# Substitutions in a minibinder against nucleoside 2-deoxyribosyltransferase

The target was nucleoside 2-deoxyribosyltransferase from Candidatus Pacearchaeota: MKQPWIFKMDEKIFIGQAVTGCDFEKIKKESLEIINLLKEKGYHPYCTLCEADSFQSKTKKEKFKHAFNLIDKNDVFLAIVRNENKSEGMLIEIGYSLAKNKRIILMINKNVKNTYLPEMFDETIQFKDSEDLIDKIKELRLKW

The starting design was a 66-residue minibinder: QSYRMSAEQRFAAAIIIRKEVYISAKKKGDFDAFDAFAEAFPFSSDQYEYYKKVLDDDDFFPKFFQ

The predicted pose of the binder on its target:
Amino acid sequence: MKQPWIFKMDEKIFIGQAVTGCDFEKIKKESLEIINLLKEKGYHPYCTLCEADSFQSKTKKEKFKHAFNLIDKNDVFLAIVRNENKSEGMLIEIGYSLAKNKRIILMINKNVKNTYLPEMFDETIQFKDSEDLIDKIKELRLKW
Amino acid sequence: QSYRMSAEQRFAAAIIIRKEVYISAKKKGDFDAFDAFAEAFPFSSDQYEYYKKVLDDDDFFPKFFQ
Repeated sequence: MKQPWIFKMDEKIFIGQAVTGCDFEKIKKESLEIINLLKEKGYHPYCTLCEADSFQSKTKKEKFKHAFNLIDKNDVFLAIVRNENKSEGMLIEIGYSLAKNKRIILMINKNVKNTYLPEMFDETIQFKDSEDLIDKIKELRLKW
Repeated sequence: QSYRMSAEQRFAAAIIIRKEVYISAKKKGDFDAFDAFAEAFPFSSDQYEYYKKVLDDDDFFPKFFQ
């Protein structure tokens, strides 16, 4: 299996996810596993799905401003797309990351078709299911 | 071989996304997301006119949003 992409050691990674049409609790557990795997490899991942309850009281506008601040502080925007449902929130995060010249990487379920998303990303990695997504994260090539 | 978009192309794509978000906001009657994006990514009339040429170039983003 080839590793399709390389992060630099110590890179800060903002993880953006489309959650529409997904089981939220399953995705939250999966995201925590991804965060732990990336940390073991020496990266600095961040995911808003795992934030404390105090974030939940913020207005929609405040939540976006928080996400933009996090994107500013990170080196890479890593998007995870699991289904065909569009997410306005993730599109906004992609647009902001593009405008700020962040490196953007897409992990997308192979069954998601007829989408323009790969044309917007620096790299695209396909996965077939949750287990394969995790396997792809485990097989990231470490940079010396 | 994976090619990175130029800074100009990335900025134009962000303008396209901002336009998409505006259209969605107008349809919903809810501008909270658009206002947040517009505040974080402002551009002037001059910037819009400059990138309008880039957005109208069919070869620039031939598959963009289709």

The site lay mainly on target helices, with a largely nonpolar centre and charged margins. The binder's first helix placed Ala14, Ile17 and Val21 on a patch formed by target Leu91, Ile92, Ile94, Gly95 and Met120. Its second helix set Ala33, Ala36, Phe37 and Ala40 against a surface that included target Phe64, Phe68 and Tyr96. At one margin, binder Arg4 and Arg10 paired with target Asp122. Elsewhere, binder Lys28 paired with target Glu88, and binder Asp30 and Glu39 with target lysines.

All structures and binding changes were computed, not measured in the laboratory. Each variant was made by substituting residues in the best design so far.

## Arg4Tyr/Glu39Gln/Phe65Met

Relative to the starting design, these substitutions were predicted to make a poorer binder and were discarded. Binder Tyr4 lay against target Arg103 and Asp122 but could not reproduce arginine's salt bridge, while neutral Gln39 lost the bridges to target Lys61 and Lys65. Binder Met65 gained a contact with target Glu119, which apparently did not compensate for the lost charge pairs.

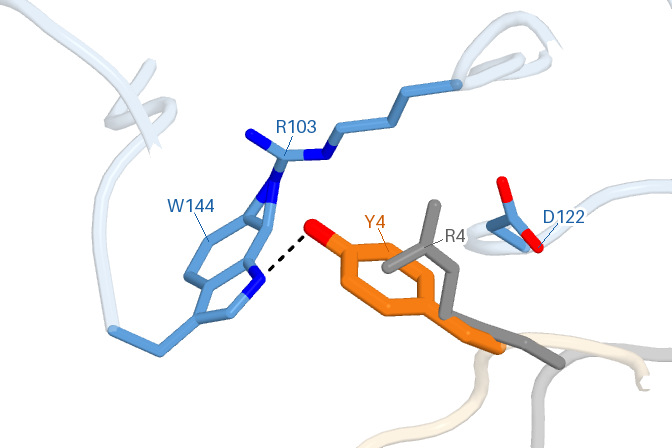
Arg4Tyr, with the old side chain in gray, the new one in orange and target Arg103, Asp122 and Trp144 in blue. Each close-up shows one of several predicted models, with close polar atoms joined by dashes; some don't hold up in repeat predictions, and the text doesn't count them.

## Ser2Asp/Arg4Asn/Arg10Gln

With these substitutions, binding was expected to be far poorer, and no reliable pose emerged. Binder Arg10 had rested on target Leu98 and Asn101 and hydrogen-bonded to the backbone of target Lys102. Removing both arginines near target Asp122, while adding an acid at binder position 2, plausibly turned attraction into repulsion.

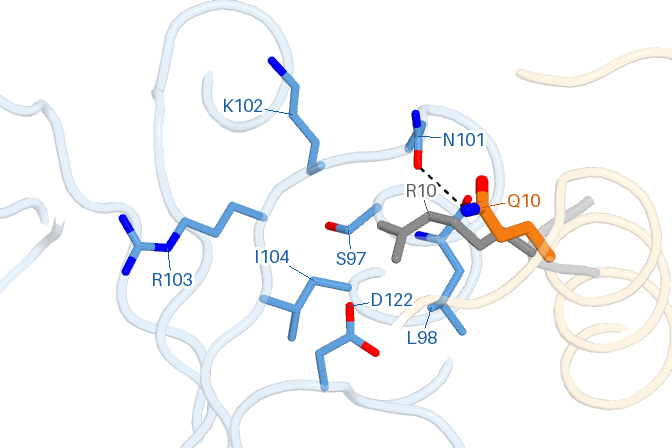
Arg10Gln beside target Leu98, Asn101, Lys102 and Asp122.

## Arg10His/Ala36Asp/Glu39Lys

Against the target, this form was predicted to perform far worse than the starting design. Its placement was uncertain, but the earlier contacts suggested possible causes. Histidine is shorter than arginine and mostly neutral, binder Asp36 put a charge where alanine had met target Phe64, and binder Lys39 would have faced like charges on target Lys61 and Lys65.

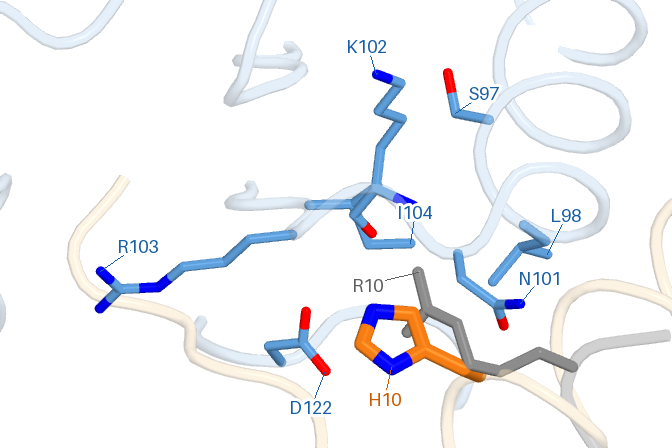
Arg10His laid onto the earlier pose, near target Leu98, Asn101 and Asp122.

## Asp30Ile/Glu39Gln/Phe64Val

In this variant, the modelled association was weaker than in the starting design, and no dependable structure was obtained. Binder Phe64 had made no consistent target contact, so the likelier cause was removal of the acids that had paired with target Lys60, Lys61 and Lys65.

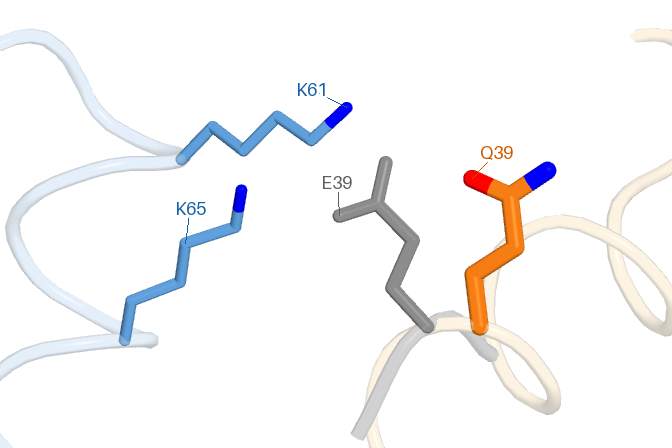
Glu39Gln laid onto the earlier pose, with target Lys61 and Lys65.

## Lys28Pro/Asp32Glu/Ala40Gln

Predicted binding after these substitutions was greatly reduced. Without a reliable pose, the explanation remained tentative. Proline removed the charge paired with target Glu88 and may have distorted the binder's first helix, while glutamine may have been too large for alanine's place against target Phe68 and Tyr96.

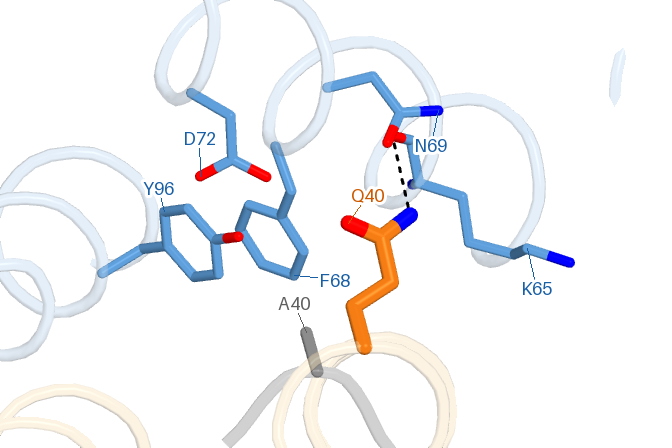
Ala40Gln among target Lys65, Phe68 and Tyr96.

## Asp32Glu/Ala33Asp/Phe64Val

Compared with the starting design, this combination gave a poorer predicted binder, which could not be positioned with confidence. Binder Asp32 had only grazed target Lys60 and Lys61, and glutamate preserved its charge. Ala33Asp seemed more disruptive, since it put a carboxylate where a methyl group had met target Phe64.

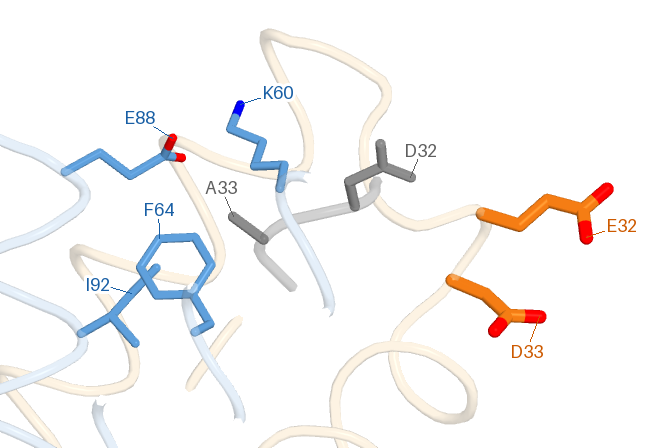
Ala33Asp and Asp32Glu laid onto the earlier pose, with target Lys60, Phe64, Glu88 and Ile92.

## Arg10Ala/Ala14Val/Phe37Leu

Binding was expected to be much poorer with these substitutions, and the starting design remained the best so far. The variant's pose was unresolved. Alanine could supply none of the polar side-chain contacts of binder Arg10, branched valine may have crowded target Gly95, and leucine may have covered target Ile92 and Tyr96 less well than the aromatic ring.

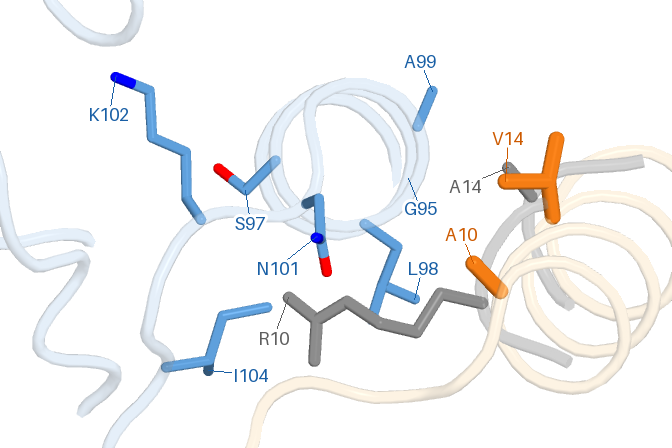
Arg10Ala and Ala14Val near target Gly95, Leu98 and Asn101.

## Arg10Lys/Tyr48Glu

This form was predicted to perform better than the starting design, and both substitutions were carried forward. Long and positively charged, binder Lys10 kept the contacts with target Leu98 and Asn101, the hydrogen bond to the target's Lys102 backbone and the salt bridge to target Asp122. Binder position 48 had no steady target contact before or after. The contacts thus suggested why lysine was tolerated but did not explain the gain.

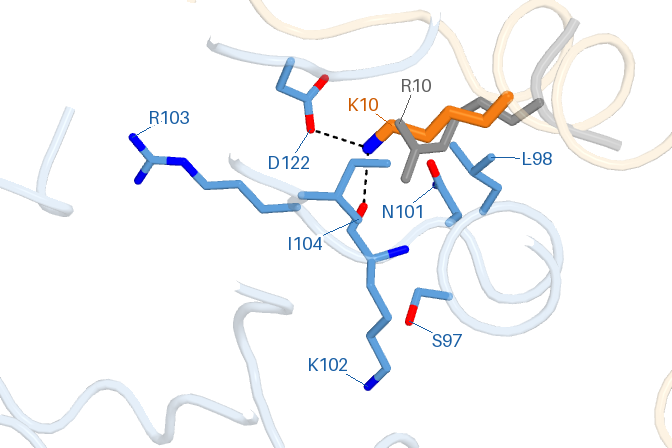
Arg10Lys with target Leu98, Asn101, Lys102 and Asp122.

## Tyr3Lys/Met5Leu/Phe65His

Here the modelled association was stronger than in the best design so far, and all three substitutions were retained. Binder Tyr3 had leaned on target Arg103 and Asp122, whereas its replacement formed a backbone-to-backbone hydrogen bond with that aspartate. Binder Leu5 preserved methionine's packing against target Met120 and Phe121 and its backbone hydrogen bond to target Asp122. Binder His65 made no lasting contact, but its neighbour Phe64 now reached target Glu119. Either end of the binder could have contributed.

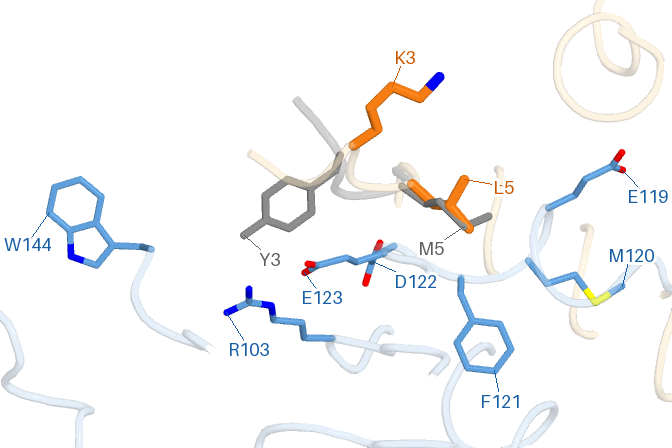
Met5Leu and Tyr3Lys with target Arg103, Met120, Phe121 and Asp122.

## Gln1Ser/Asp32Glu/Asp46Glu

Predicted binding after these substitutions was essentially unchanged, and they were not adopted. Binder Glu32 still touched target Lys60 and added a hydrogen bond to the backbone of target Lys61, while binder positions 1 and 46 remained without steady contacts. A new salt bridge from binder Glu20 to target Lys86 may have been offset by lost contacts at binder Ser2 and Lys3.

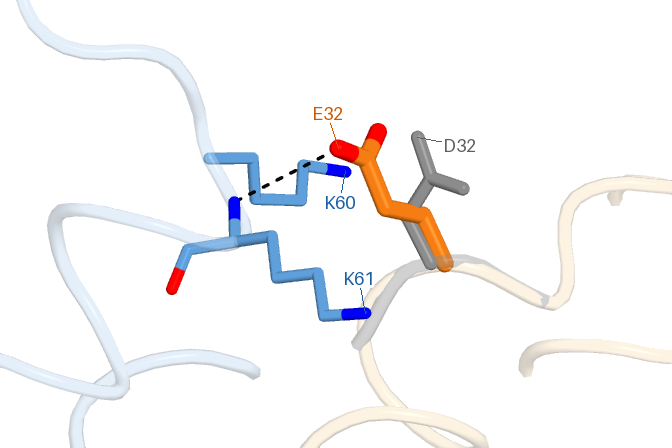
Asp32Glu beside target Lys60 and Lys61.

## Lys10Ala/Ala36Val/Phe41Ser

Relative to the best design so far, these substitutions made a far poorer predicted binder. Binder Ala10 only brushed target Leu98 and Asn101, losing lysine's hydrogen bond and salt bridge, and Ser41 gave up the ring's contacts with target Ala99 and Lys100. Binder Val36 reached target Lys61 and Phe68 as well as Phe64, but the losses probably outweighed any benefit from this wider packing.

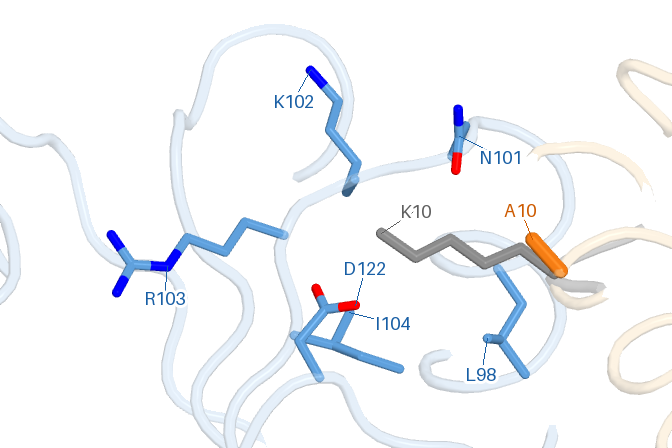
Lys10Ala with target Leu98, Asn101, Lys102 and Asp122.

## Leu5Glu/Asp30Glu

With this pair, binding was expected to be far poorer. Binder Glu30 maintained the salt bridge to target Lys60, but Glu5 lost all of leucine's contacts with target Met120, Phe121 and Asp122, and contacts at binder Ser2 and Lys3 also disappeared. An acid probably suited neither the nonpolar patch nor the adjacent aspartate, loosening the binder's N-terminal loop.

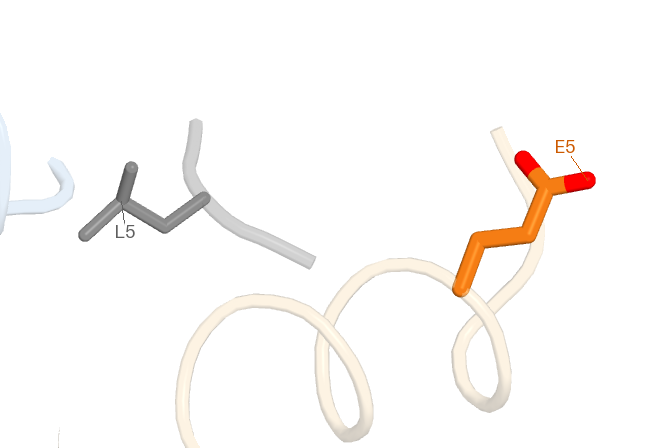
Leu5Glu, with the old binder laid onto the new pose and no target residue close enough to be drawn.

## Ala33Asn/Phe41Trp/Phe64Val

This form was predicted to perform worse than the best design so far. Binder Asn33 lost alanine's contacts with target Phe64, Glu88 and Ile92, and binder Val64 lost the ring's contacts with target Glu119 and Met120. Binder Phe41 had lain on target Ala99 and Lys100, whereas tryptophan occupied target Phe68, Ile92, Gly95 and Tyr96. Binder Ala36 and Phe37 also lost contacts, suggesting that the second helix had been unseated.

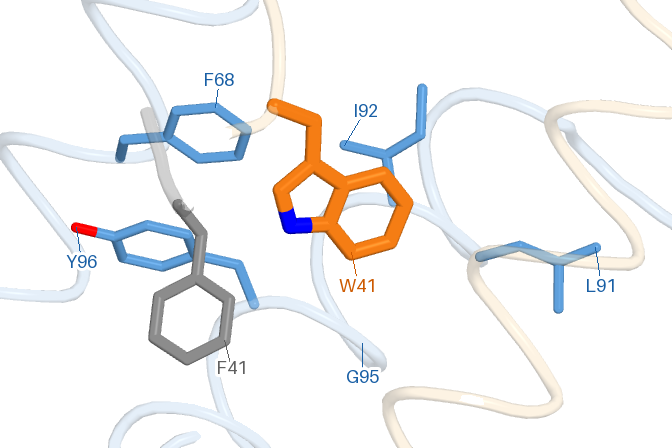
Phe41Trp, with the old binder laid onto the new pose, near target Phe68, Ile92, Gly95 and Tyr96.

## Gln1Ser/Val21Leu/Phe41Trp

In this variant, the modelled association was stronger, and it became the best design so far. Binder Leu21 extended valine's contact with target Ile92 to target Glu88 and Leu91, binder Trp41 settled on target Leu98 and Ala99, and binder Ser1 made no steady contact. The pose shifted: binder Arg4 gained hydrogen bonds to the target backbone at Asn101 and Lys102, while binder Lys10 left target Leu98 and hydrogen-bonded to target Asn101.

The larger side chains may have covered the nonpolar surface more fully, although neither was tested alone. Tryptophan had sat differently in the preceding variant, so its role probably depended on the accompanying substitutions.

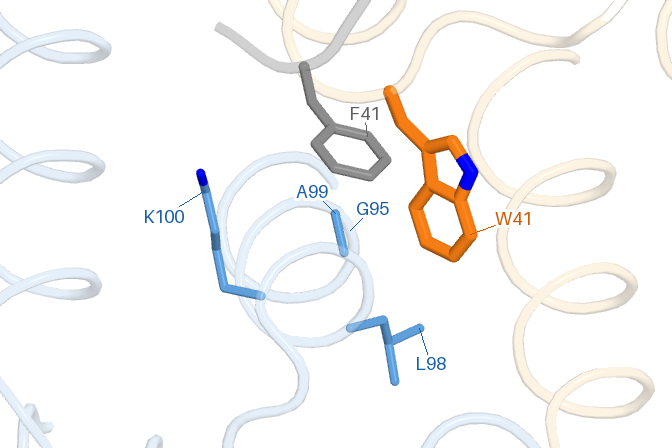
Phe41Trp with target Gly95, Leu98, Ala99 and Lys100.

## Ala33Asn/Phe61Val/His65Phe

Computed binding after these substitutions was sharply reduced. The pose moved, and binder Asn33 again lost alanine's contacts, here with target Phe64 and Glu88. Binder Phe65 gained packing against target Tyr116 and Met120, while binder position 61 stayed without a steady partner. The repeated loss tentatively pointed to a need for a small nonpolar residue at position 33.

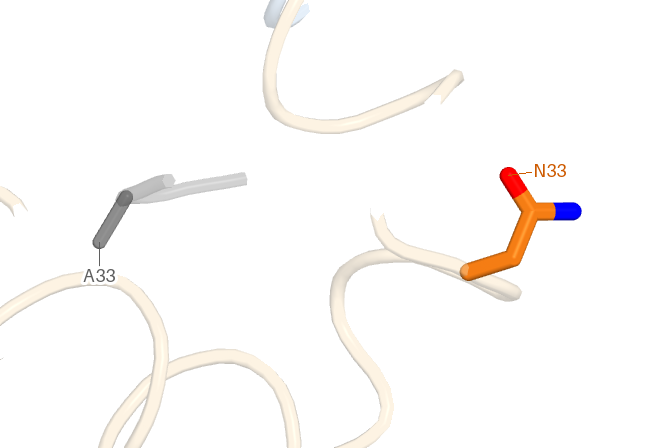
Ala33Asn, with the old binder laid onto the new pose and no target residue near enough to be shown.

## Lys10Glu/Ile17Leu/Phe37Pro

Relative to the best design so far, this combination was predicted to make a much poorer binder, with no trustworthy pose. Glutamate reversed a charge near target Asp122, and proline probably disrupted the binder's second helix where it met target Gly95. Either could have masked the milder change at binder Ile17, which had contacted target Leu91, Ile94 and Met120.

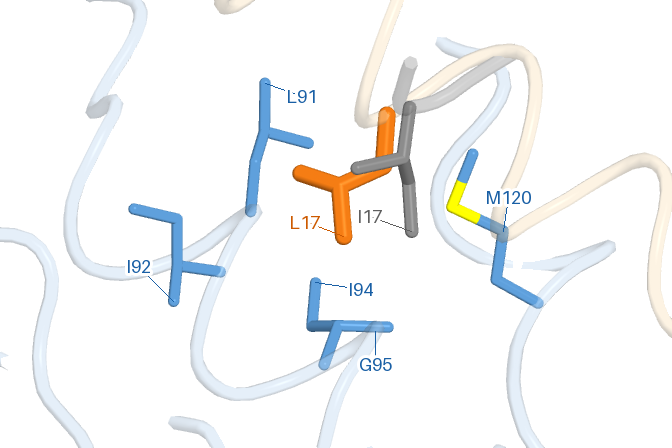
Ile17Leu laid onto the earlier pose, with target Leu91, Ile94 and Met120.

## Ala13Gly/Glu20Asp

With these substitutions, binding was expected to be poorer, and neither was kept. Binder Asp20 retained the salt bridge to target Lys86 and the packing against target Tyr116, to which it added a hydrogen bond. Binder Gly13, however, only skimmed target Met120, where alanine had packed, and binder Ser24 and Asp32 lost some packing. The missing methyl group and glycine's low helix propensity were plausible causes, though the shorter acid could not be excluded.

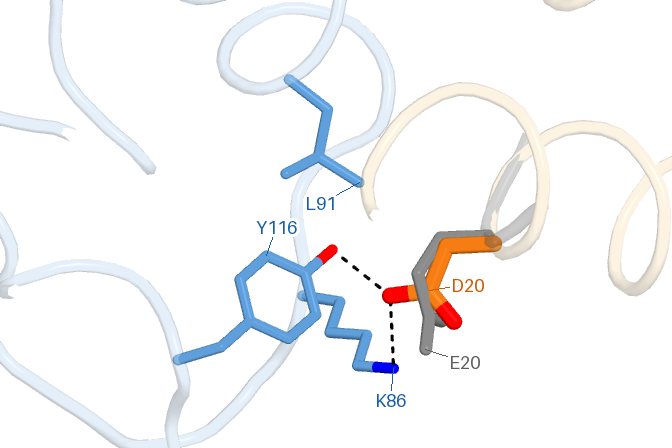
Glu20Asp with target Lys86, Leu91 and Tyr116.

## The resulting design

The best design overall was the Gln1Ser/Val21Leu/Phe41Trp variant, which also carried Arg10Lys/Tyr48Glu and Tyr3Lys/Met5Leu/Phe65His. It was predicted to bind far better than the starting design, with a confidently modelled interface.

Its sequence was: SSKRLSAEQKFAAAIIIRKELYISAKKKGDFDAFDAFAEAWPFSSDQEEYYKKVLDDDDFFPKFHQ

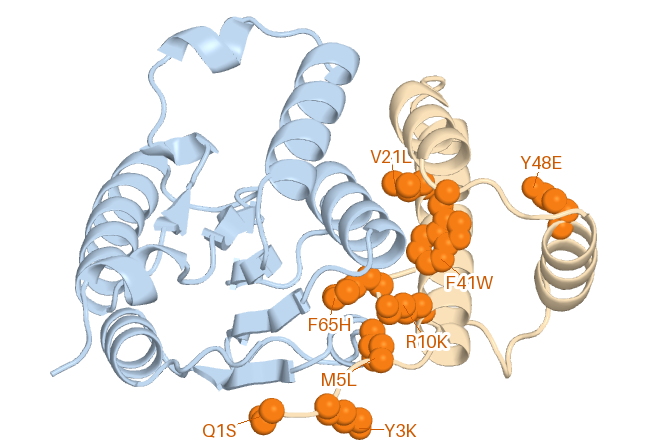
The final complex, with the target in pale blue, the binder in pale orange and side chains that differ from the start as orange spheres.

## What the predictions favored

Because every variant combined substitutions, preferences at single positions remained inferences. The predictions favored substantial nonpolar side chains over the target's hydrophobic surface: binder Leu5 on target Met120 and Phe121, binder Ile17 and Leu21 around target Leu91, and aromatic rings at binder positions 37 and 41 over target Gly95, Leu98 and Ala99. Alanine suited binder positions 33, 36 and 40, facing the target's aromatic rings, and position 13, against target Met120.

At the margins, they favored complementary charge. This meant long basic residues at binder positions 4 and 10 near target Asn101 and Asp122, a lysine at 28 for target Glu88, and acids at 20 and 30 for target Lys86 and Lys60. An acid was also retained at binder position 39, although its initial salt bridges were absent from the final interface.

The changes to avoid were those that accompanied poorer predicted binding: removing or reversing these charges, placing acids or amides at binder positions 5, 33, 36 or 40, shrinking position 41 to serine, and introducing proline or glycine into the contacting helices.